Biochemist: The target is a NIPSNAP protein from Pseudomonadota, possibly a single domain of it, and the binder is a nanobody.

Target sequence: MYVERCTYHCLPDRLPALLDRFRNDTLRLFEKHDFRPLGFFVTEFGQNRPELVYLLAWDSLDQRMAAWQAFRADPEWTVARKKSEEDGFLVDAMSNDILIPTDFSPIR

Starting nanobody: EVQLVESGGGQVETGGSLRLSCQASGSLDEGTQMAWFRQRPGKEREFVATINYEGDLITYGSSVKGRFTISRDNAKSTVYLQMNSLKPEDTAVYYCYAKADDWQSWGQGTQVTVSS

Predicted starting complex, target first:
């Protein structure tokens, strides 16, 4: 199992709009395209700006690549992304890391 | 993966102008947001400007608003930063940045030095 850690660095005051897009659109589209989220978090302390962190589980990197390609090509996603950005960008930078659970991890 | 190559850095006098360019490898799709960041001496990397694929959504950092202009030419897979009214505090390494939903890429940076 692979775990993808995605971090979205929000522009000032834009985290609520990002969370609304997840609540209203992204979670449904993740389900539509067989994404397997493990959790969604906001950083309470440790960063100088608001951010969303979420974890996705993958059985293979080929599966990951195919799922993201289908997600990005989905017209429903394109509409949702553009609607959420009508008043400006939500995110100025992001990162993603592919993690492998240790043998002592509760998630393996 | 997408590679980014910056050019156009150099030395300029206070009040002068420079134009930075960043060319991406291959074609970018409509989900790709491009940006410039900079790292001033002794400081952390900071946001400068970002632009969407269509070029109709743009955001600037407060320290450069009104002096810098971001633009892009999608036929050339290139983003530009026009820097006018340069000040010594604009001295930094300028980095090109691109992101989508599932990937990001950083350029190696280009040095801009503004002399008194």
């Amino acid at each position: 199992m692979y775990v993808e850690r995605c971090t979205y660095h929000c522009l000032p005051d834009r985290l609520p709009a990002l969370l609304d897009r997840f609540r209203n659109d992204t979670l449904r589209l993740f389900e539509k395209h067989d994404f397997r989220p493990l959790g969604f978090f906001v950083t309470e302390f440790g960063q100088n700006r608001p951010e969303l962190v979420y974890l996705l589980a993958w059985d293979s990197l080929d599966q990951r690549m195919a799922a993201w390609q289908a997600f990005r090509a989905d017209p429903e996603w394109t509409v949702a992304r553009k609607k959420s950005e009508e008043d400006g960008f939500l995110v100025d930078a992001m990162s993603n890391d592919i993690l492998i659970p240790t043998d002592f991890s509760p998630i393996r | 993966e997408v590679q980014l190559v910056e050019s156009g850095g150099g030395q300029v006098e206070t009040g002068g102008s420079l134009r930075l360019s960043c060319q991406a490898s291959g074609s970018l799709d409509e989900g790709t947001q491009m940006a410039w960041f900079r790292q001033r001496p002794g400081k952390e990397r900071e946001f400068v400007a970002t632009i969407n694929y269509e070029g109709d959504l743009i955001t600037y950092g407060s320290s450069v608003k009104g002096r810098f202009t971001i633009s892009r030419d999608n036929a050339k897979s290139t983003v530009y930063l026009q820097m006018n009214s340069l000040k010594p505090e604009d001295t930094a390494v300028y980095y090109c940045y691109a992101k989508a939903d599932d990937w990001q890429s950083w350029g190696q940076g280009t040095q801009v030095t503004v002399s008194s």

What is the site like?

Structural biologist: On the target, helices supply Arg64, Trp68, Arg72, Trp77 and Lys82, a loop carries Phe89 and Val91, and a strand runs through Asp92, Ala93 and Met94. All structures here are computed, and each mutation's effect is inferred from a model's assessment of the interface, not measured. Numbering is sequential along each chain, without an antibody scheme.

Biochemist: The first step changes the nanobody's Tyr97 to Arg, in CDR3. What happens?

Structural biologist: Predicted affinity is higher, so this becomes the incumbent, the best design so far and the basis for the next step. The tyrosine rests against target Ala93 and hydrogen-bonds to the Met94 backbone, whereas arginine bonds to the Asp92 backbone. A positive charge may suit that acidic neighborhood. Binder Glu30 also gains a hydrogen bond to target Thr78, and binder Asp56 a salt bridge to Lys82.

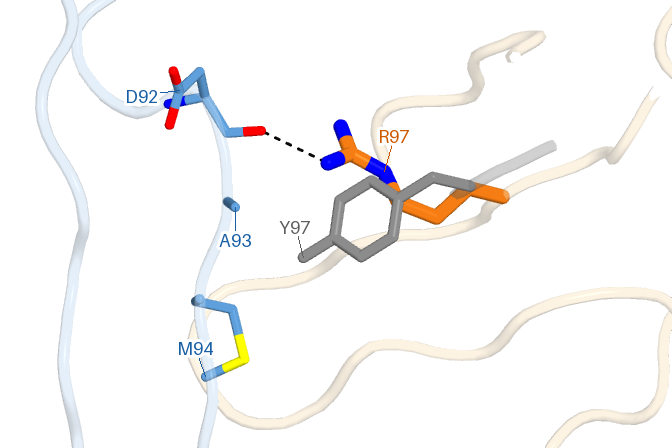
Tyr97 to Arg, with the old side chain gray, the new one orange, and target Asp92, Ala93 and Met94 blue. The close-ups each come from a single predicted structure, whose polar contacts are dashed; the description keeps to bonds found in a majority of the models.

Biochemist: What about Lys99 to Phe with Asp102 to Gly, both in CDR3?

Structural biologist: The pair is computed to be favorable and is carried forward. Lys99 lies against target Ala93 and Met94, and the phenylalanine against Asp92 and Met94. Gly102 keeps a backbone hydrogen bond to target Arg64 but gives up the aspartate's salt bridges to Arg64 and Arg72 and its contacts with Trp68 and Asn96. A nonpolar ring beside methionine may outweigh those losses, but this step cannot separate the mutations.

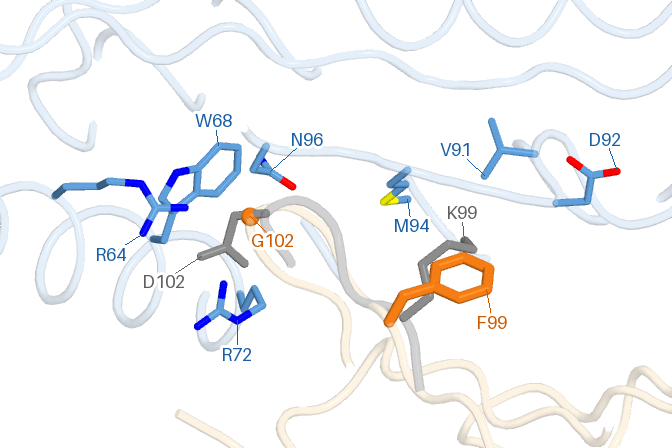
Lys99 to Phe and Asp102 to Gly, with target residues including Arg64, Arg72, Asp92 and Met94.

Biochemist: And Glu54 to Lys in CDR2, together with Phe99 to Gly?

Structural biologist: Predicted affinity is about the same, so the incumbent stays. Glu54 pairs with target Arg81 and touches Lys82, and Phe99 covers the strand, while neither replacement holds a lasting contact. However, binder Glu30 now forms salt bridges with target Arg81 and Lys82, and binder Gln33 bonds to the Val91 backbone, which may compensate.

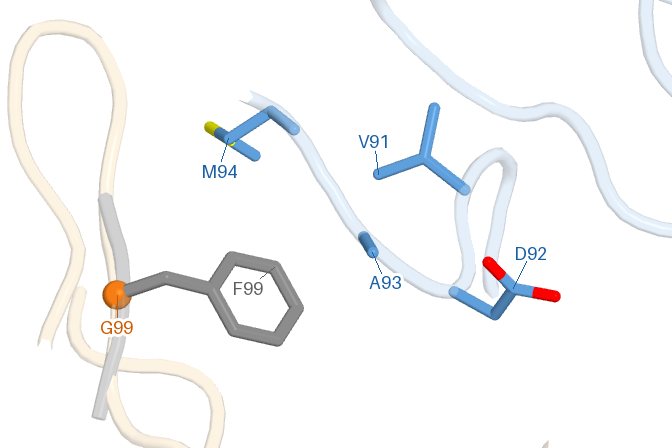
Phe99 to Gly beside target Val91, Asp92, Ala93 and Met94.

Biochemist: How does Asp101 to Glu, in CDR3, fare?

Structural biologist: It is computed to be roughly neutral and is not kept. Both side chains nestle among target Trp68, Phe71 and Trp77. The longer glutamate trades a hydrogen bond to Tyr8 for a salt bridge to Arg21 and contact with Met94, apparently an even exchange.

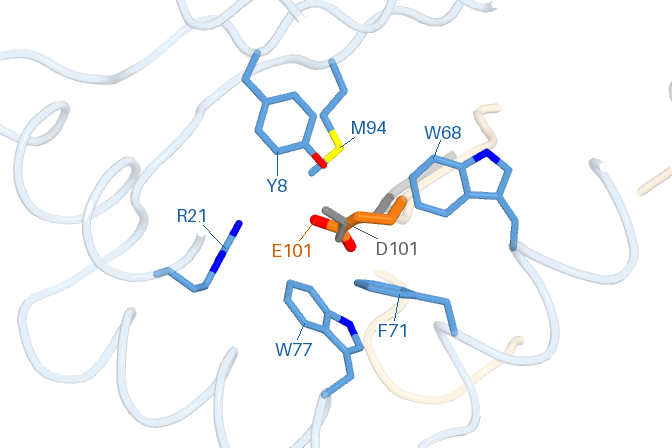
Asp101 to Glu among target Tyr8, Arg21, Trp68, Phe71, Trp77 and Met94.

Biochemist: What does Gly102 to Val do?

Structural biologist: Predicted affinity is much lower. Valine touches target Trp68, and the backbone hydrogen bond shifts from Arg64 to Asn96. Next door, binder Asp101 loses its hydrogen bond to target Tyr8 and its contacts with Trp68 and Phe71. The branched side chain may be pushing the loop out of place.

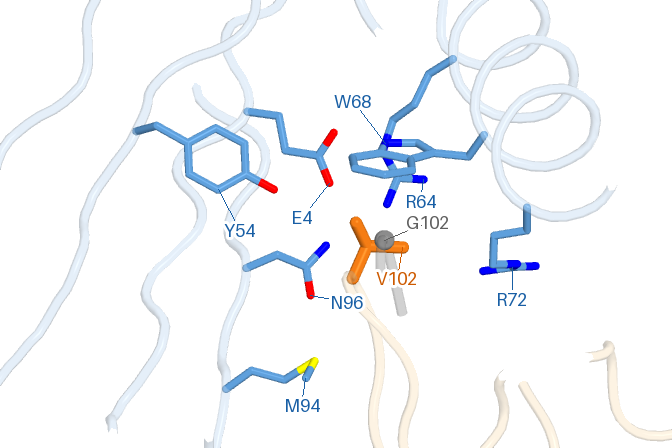
Gly102 to Val, with target residues including Arg64, Trp68 and Asn96.

Biochemist: And Gly102 to Ile?

Structural biologist: That is also computed to be strongly unfavorable. Isoleucine leans on target Trp68 and Arg72 and makes the same backbone switch, while binder Asp101 loses its contact with Phe71 and its backbone bond to Arg72. Like valine, it branches close to the backbone and offers no charge to the nearby arginines, which could explain both results.

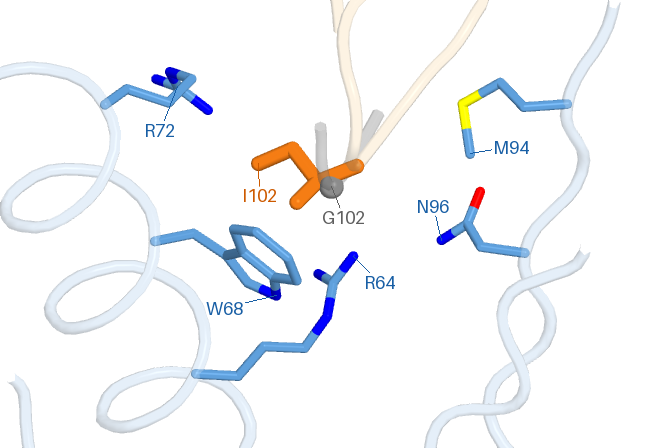
Gly102 to Ile near target Arg64, Trp68, Arg72, Met94 and Asn96.

Biochemist: Over in CDR1, what comes of Gly31 to Glu?

Structural biologist: Predicted affinity is lower, and glycine stays. It only grazes target Arg81, whereas glutamate lies against Arg72 and Arg81 and hydrogen-bonds to Trp77. But binder Asp29 loses its packing against Arg72, Glu30 its bond to Thr78, and Glu54 its salt bridge to Arg81. The new contacts seem to displace more useful ones.

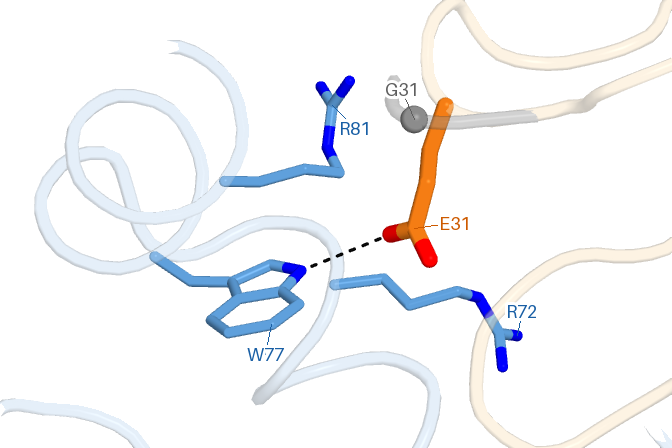
Gly31 to Glu with target Arg72, Trp77 and Arg81.

Biochemist: The next step combines Thr50 to Phe, in CDR2, with Asp101 to Gly.

Structural biologist: Together they are computed to be very unfavorable. In the incumbent, Thr50 touches target Phe89, and Asp101 sits among the helical aromatics. The mutant cannot be placed reliably on the target, so there are no new contacts to interpret. Crowding at Phe89 and vacating the aromatic patch are both plausible causes.

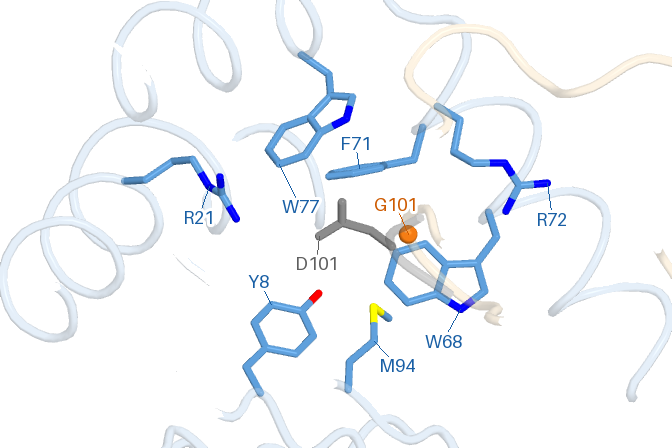
Asp101 to Gly, with target residues including Tyr8, Trp68, Phe71 and Trp77.

Biochemist: What about Arg97 to Pro?

Structural biologist: Predicted affinity is far lower. The incumbent's arginine touches target Ala93, while proline finds no consistent partner. Binder Phe37 and Phe47 come against target Asp92, but contacts with Arg72, Thr78 and Arg81 are lost. Proline restricts the backbone and lacks an amide hydrogen, so it may distort the base of CDR3.

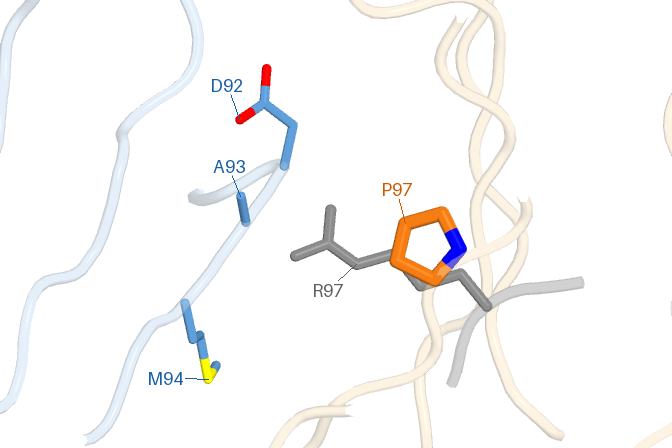
Arg97 to Pro beside target Asp92, Ala93 and Met94.

Biochemist: And Phe99 to Val with Gly102 to Gln?

Structural biologist: This pair is computed to be highly unfavorable. No dependable arrangement of the complex emerges, so the fate of the Phe99 contacts with the target strand, and of the Gly102 bond to target Arg64, is unknown. Neither mutation can be blamed alone.

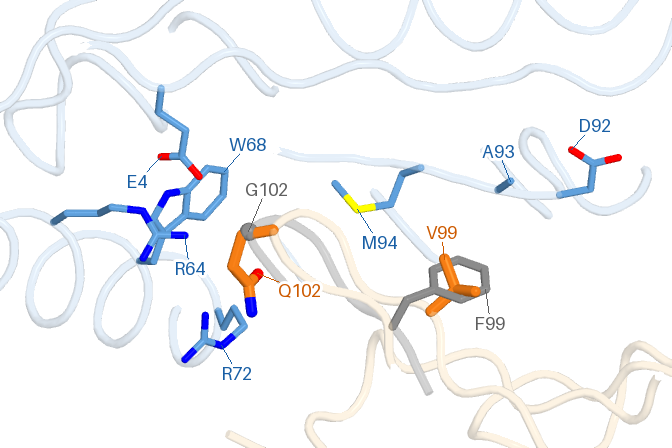
Phe99 to Val and Gly102 to Gln, with target residues including Arg64, Trp68, Asp92 and Met94.

Biochemist: What happens with Phe99 to Met and Gly102 to Asp?

Structural biologist: Predicted affinity is higher, and this is the new incumbent. Methionine keeps the ring's contacts with target Asp92 and Met94 and adds Val91 and Ala93, perhaps because a flexible nonpolar chain can follow the strand. Asp102 recovers its salt bridges to target Arg64 and Arg72, its contact with Trp68 and its backbone bond to Asn96. Binder Arg97 also regains its bond to the Asp92 backbone.

This step alone cannot divide the credit. However, the design differs from the first step's only by Lys99 to Met, so with Asp102 present, the predictions prefer methionine to lysine.

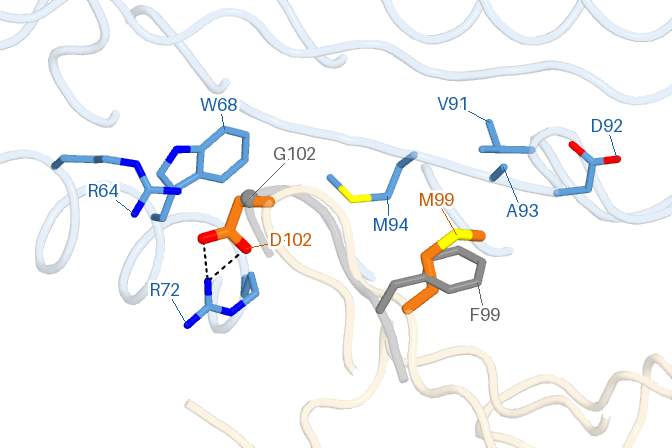
Phe99 to Met and Gly102 to Asp, with target Arg64, Trp68, Arg72 and Val91 through Met94.

Biochemist: How does Thr50 to Ser compare?

Structural biologist: Predicted affinity is essentially unchanged, and threonine stays. It rests against target Phe89, which serine, a methyl group smaller, only brushes. That methyl appears to contribute little.

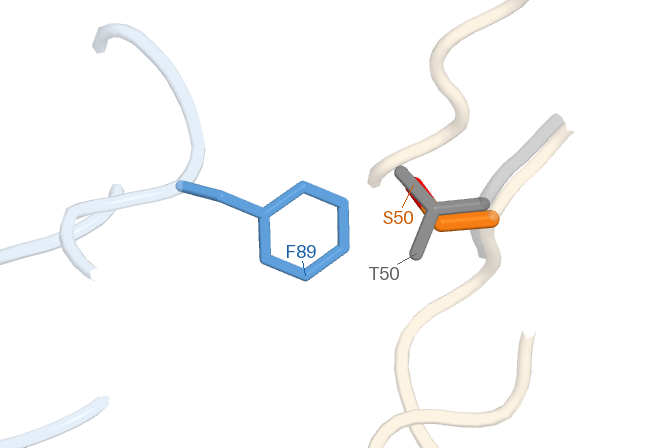
Thr50 to Ser next to target Phe89.

Biochemist: And Glu54 to Asp with Met99 to Arg?

Structural biologist: The combination is computed to be strongly unfavorable. Asp54 forms a salt bridge with target Lys82, which the glutamate simply lies against. Arg99 hydrogen-bonds to the backbone of target Val91 and Asp92 and still touches Met94, but not Ala93. Elsewhere, binder Asp102 loses its bond to Asn96, Glu30 its bond to Thr78, and Asp29 its packing against Arg72. Accommodating arginine may disturb the wider interface, though the two mutations are not separated.

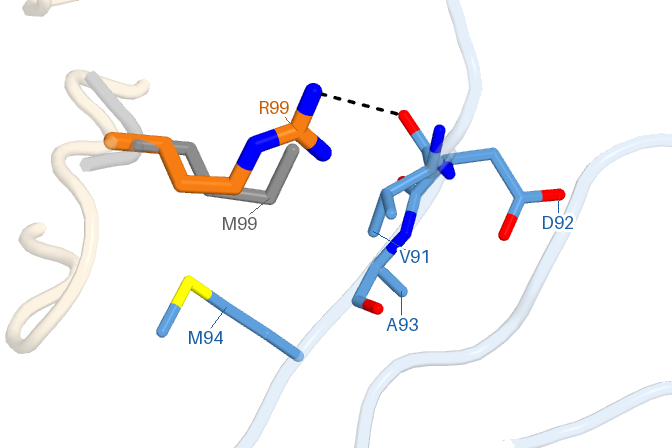
Met99 to Arg along target Val91, Asp92, Ala93 and Met94.

Biochemist: What about Leu57 to Met, in CDR2, with Met99 to Ala?

Structural biologist: Predicted affinity is much lower. In the incumbent, Leu57 covers target Gly88 and Phe89, and Met99 lies along the strand. The mutant's position on the target is too uncertain for contacts to explain the result, and either mutation could be responsible.

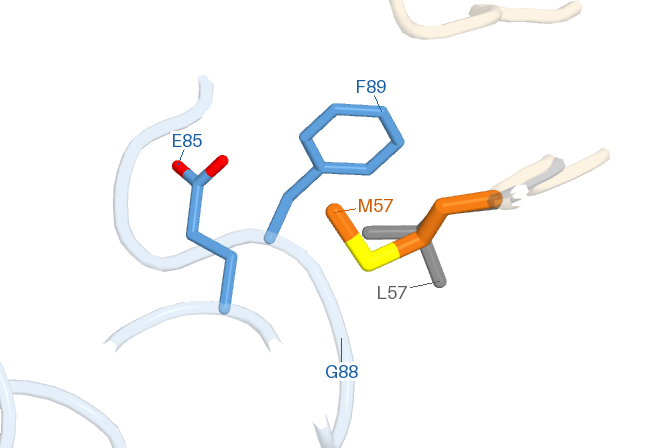
Leu57 to Met near target Glu85, Gly88 and Phe89.

Biochemist: Then Asn52 to Phe in CDR2, with Trp103 to Tyr in CDR3?

Structural biologist: They are computed to be very unfavorable. Asn52 sits against target Phe89, but phenylalanine lies against Arg81 and Glu85 instead, and binder Glu54 loses contact with Lys82. Position 103 only skims the target with either ring, although the tryptophan could matter for the nanobody's own structure.

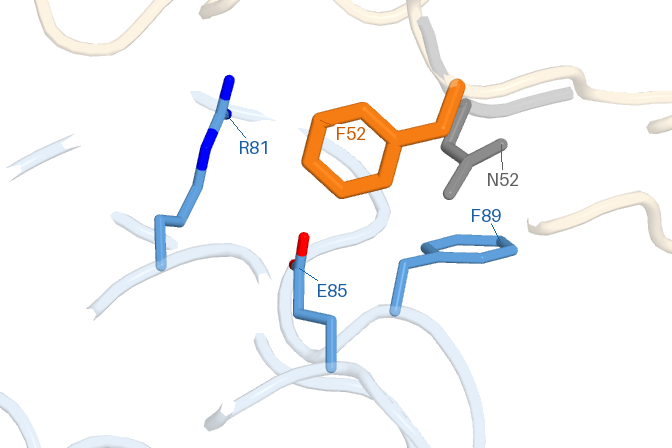
Asn52 to Phe with target Arg81, Glu85 and Phe89.

Biochemist: And Asn52 to Tyr?

Structural biologist: Again, predicted affinity is far lower. Tyrosine touches and hydrogen-bonds to target Glu85, giving up Phe89. Binder Phe47 picks up contact with Phe89, but Leu57 loses it, and some CDR1 contacts with Arg72 and Thr78 disappear. This single mutation suggests that a large ring at position 52 is enough to unsettle CDR2.

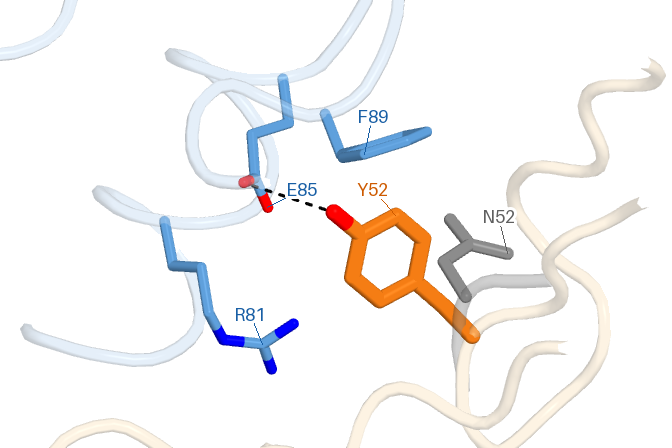
Asn52 to Tyr with target Arg81, Glu85 and Phe89.

Biochemist: Which design is best overall?

Structural biologist: The incumbent carrying Tyr97 to Arg and Lys99 to Met, with position 102 back at its original aspartate. Its predicted affinity is much higher than the starting nanobody's, and its interface is modelled with confidence.

Final nanobody: EVQLVESGGGQVETGGSLRLSCQASGSLDEGTQMAWFRQRPGKEREFVATINYEGDLITYGSSVKGRFTISRDNAKSTVYLQMNSLKPEDTAVYYCRAMADDWQSWGQGTQVTVSS

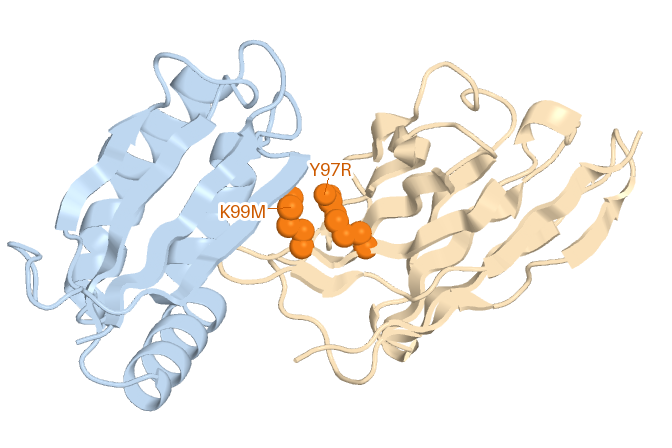
The final complex, with the target pale blue, the binder pale orange, and the side chains changed from the start, Arg97 and Met99, as orange spheres.

Biochemist: So what does this target want from a binder?

Structural biologist: The predictions favor a CDR3 that spans the target's strand and helices. Along the strand, binder Arg97 bonds to the Asp92 backbone, Gln104 bonds to the Met94 backbone, and a flexible, nonpolar Met99 covers Val91 through Met94. The need at 99 depends on context, since glycine there is neutral alongside Lys54 and Gly102. At the helices, the predictions accept either acidic residue at 101, against target Trp68 and Trp77. At 102 they favor aspartate, paired with target Arg64 and Arg72, and also tolerate glycine.

Around target Phe89, they favor modest side chains: threonine or serine at 50, asparagine at 52, and the original Leu57. In CDR1, Gly31 appears to leave room for Asp29 and Glu30 to reach target Arg72 and Thr78.

They disfavor proline at 97, valine or isoleucine at 102, an aromatic ring at 52 and glutamate at 31. Several of those add a local contact while established ones vanish, so a mutation is best judged across the whole interface.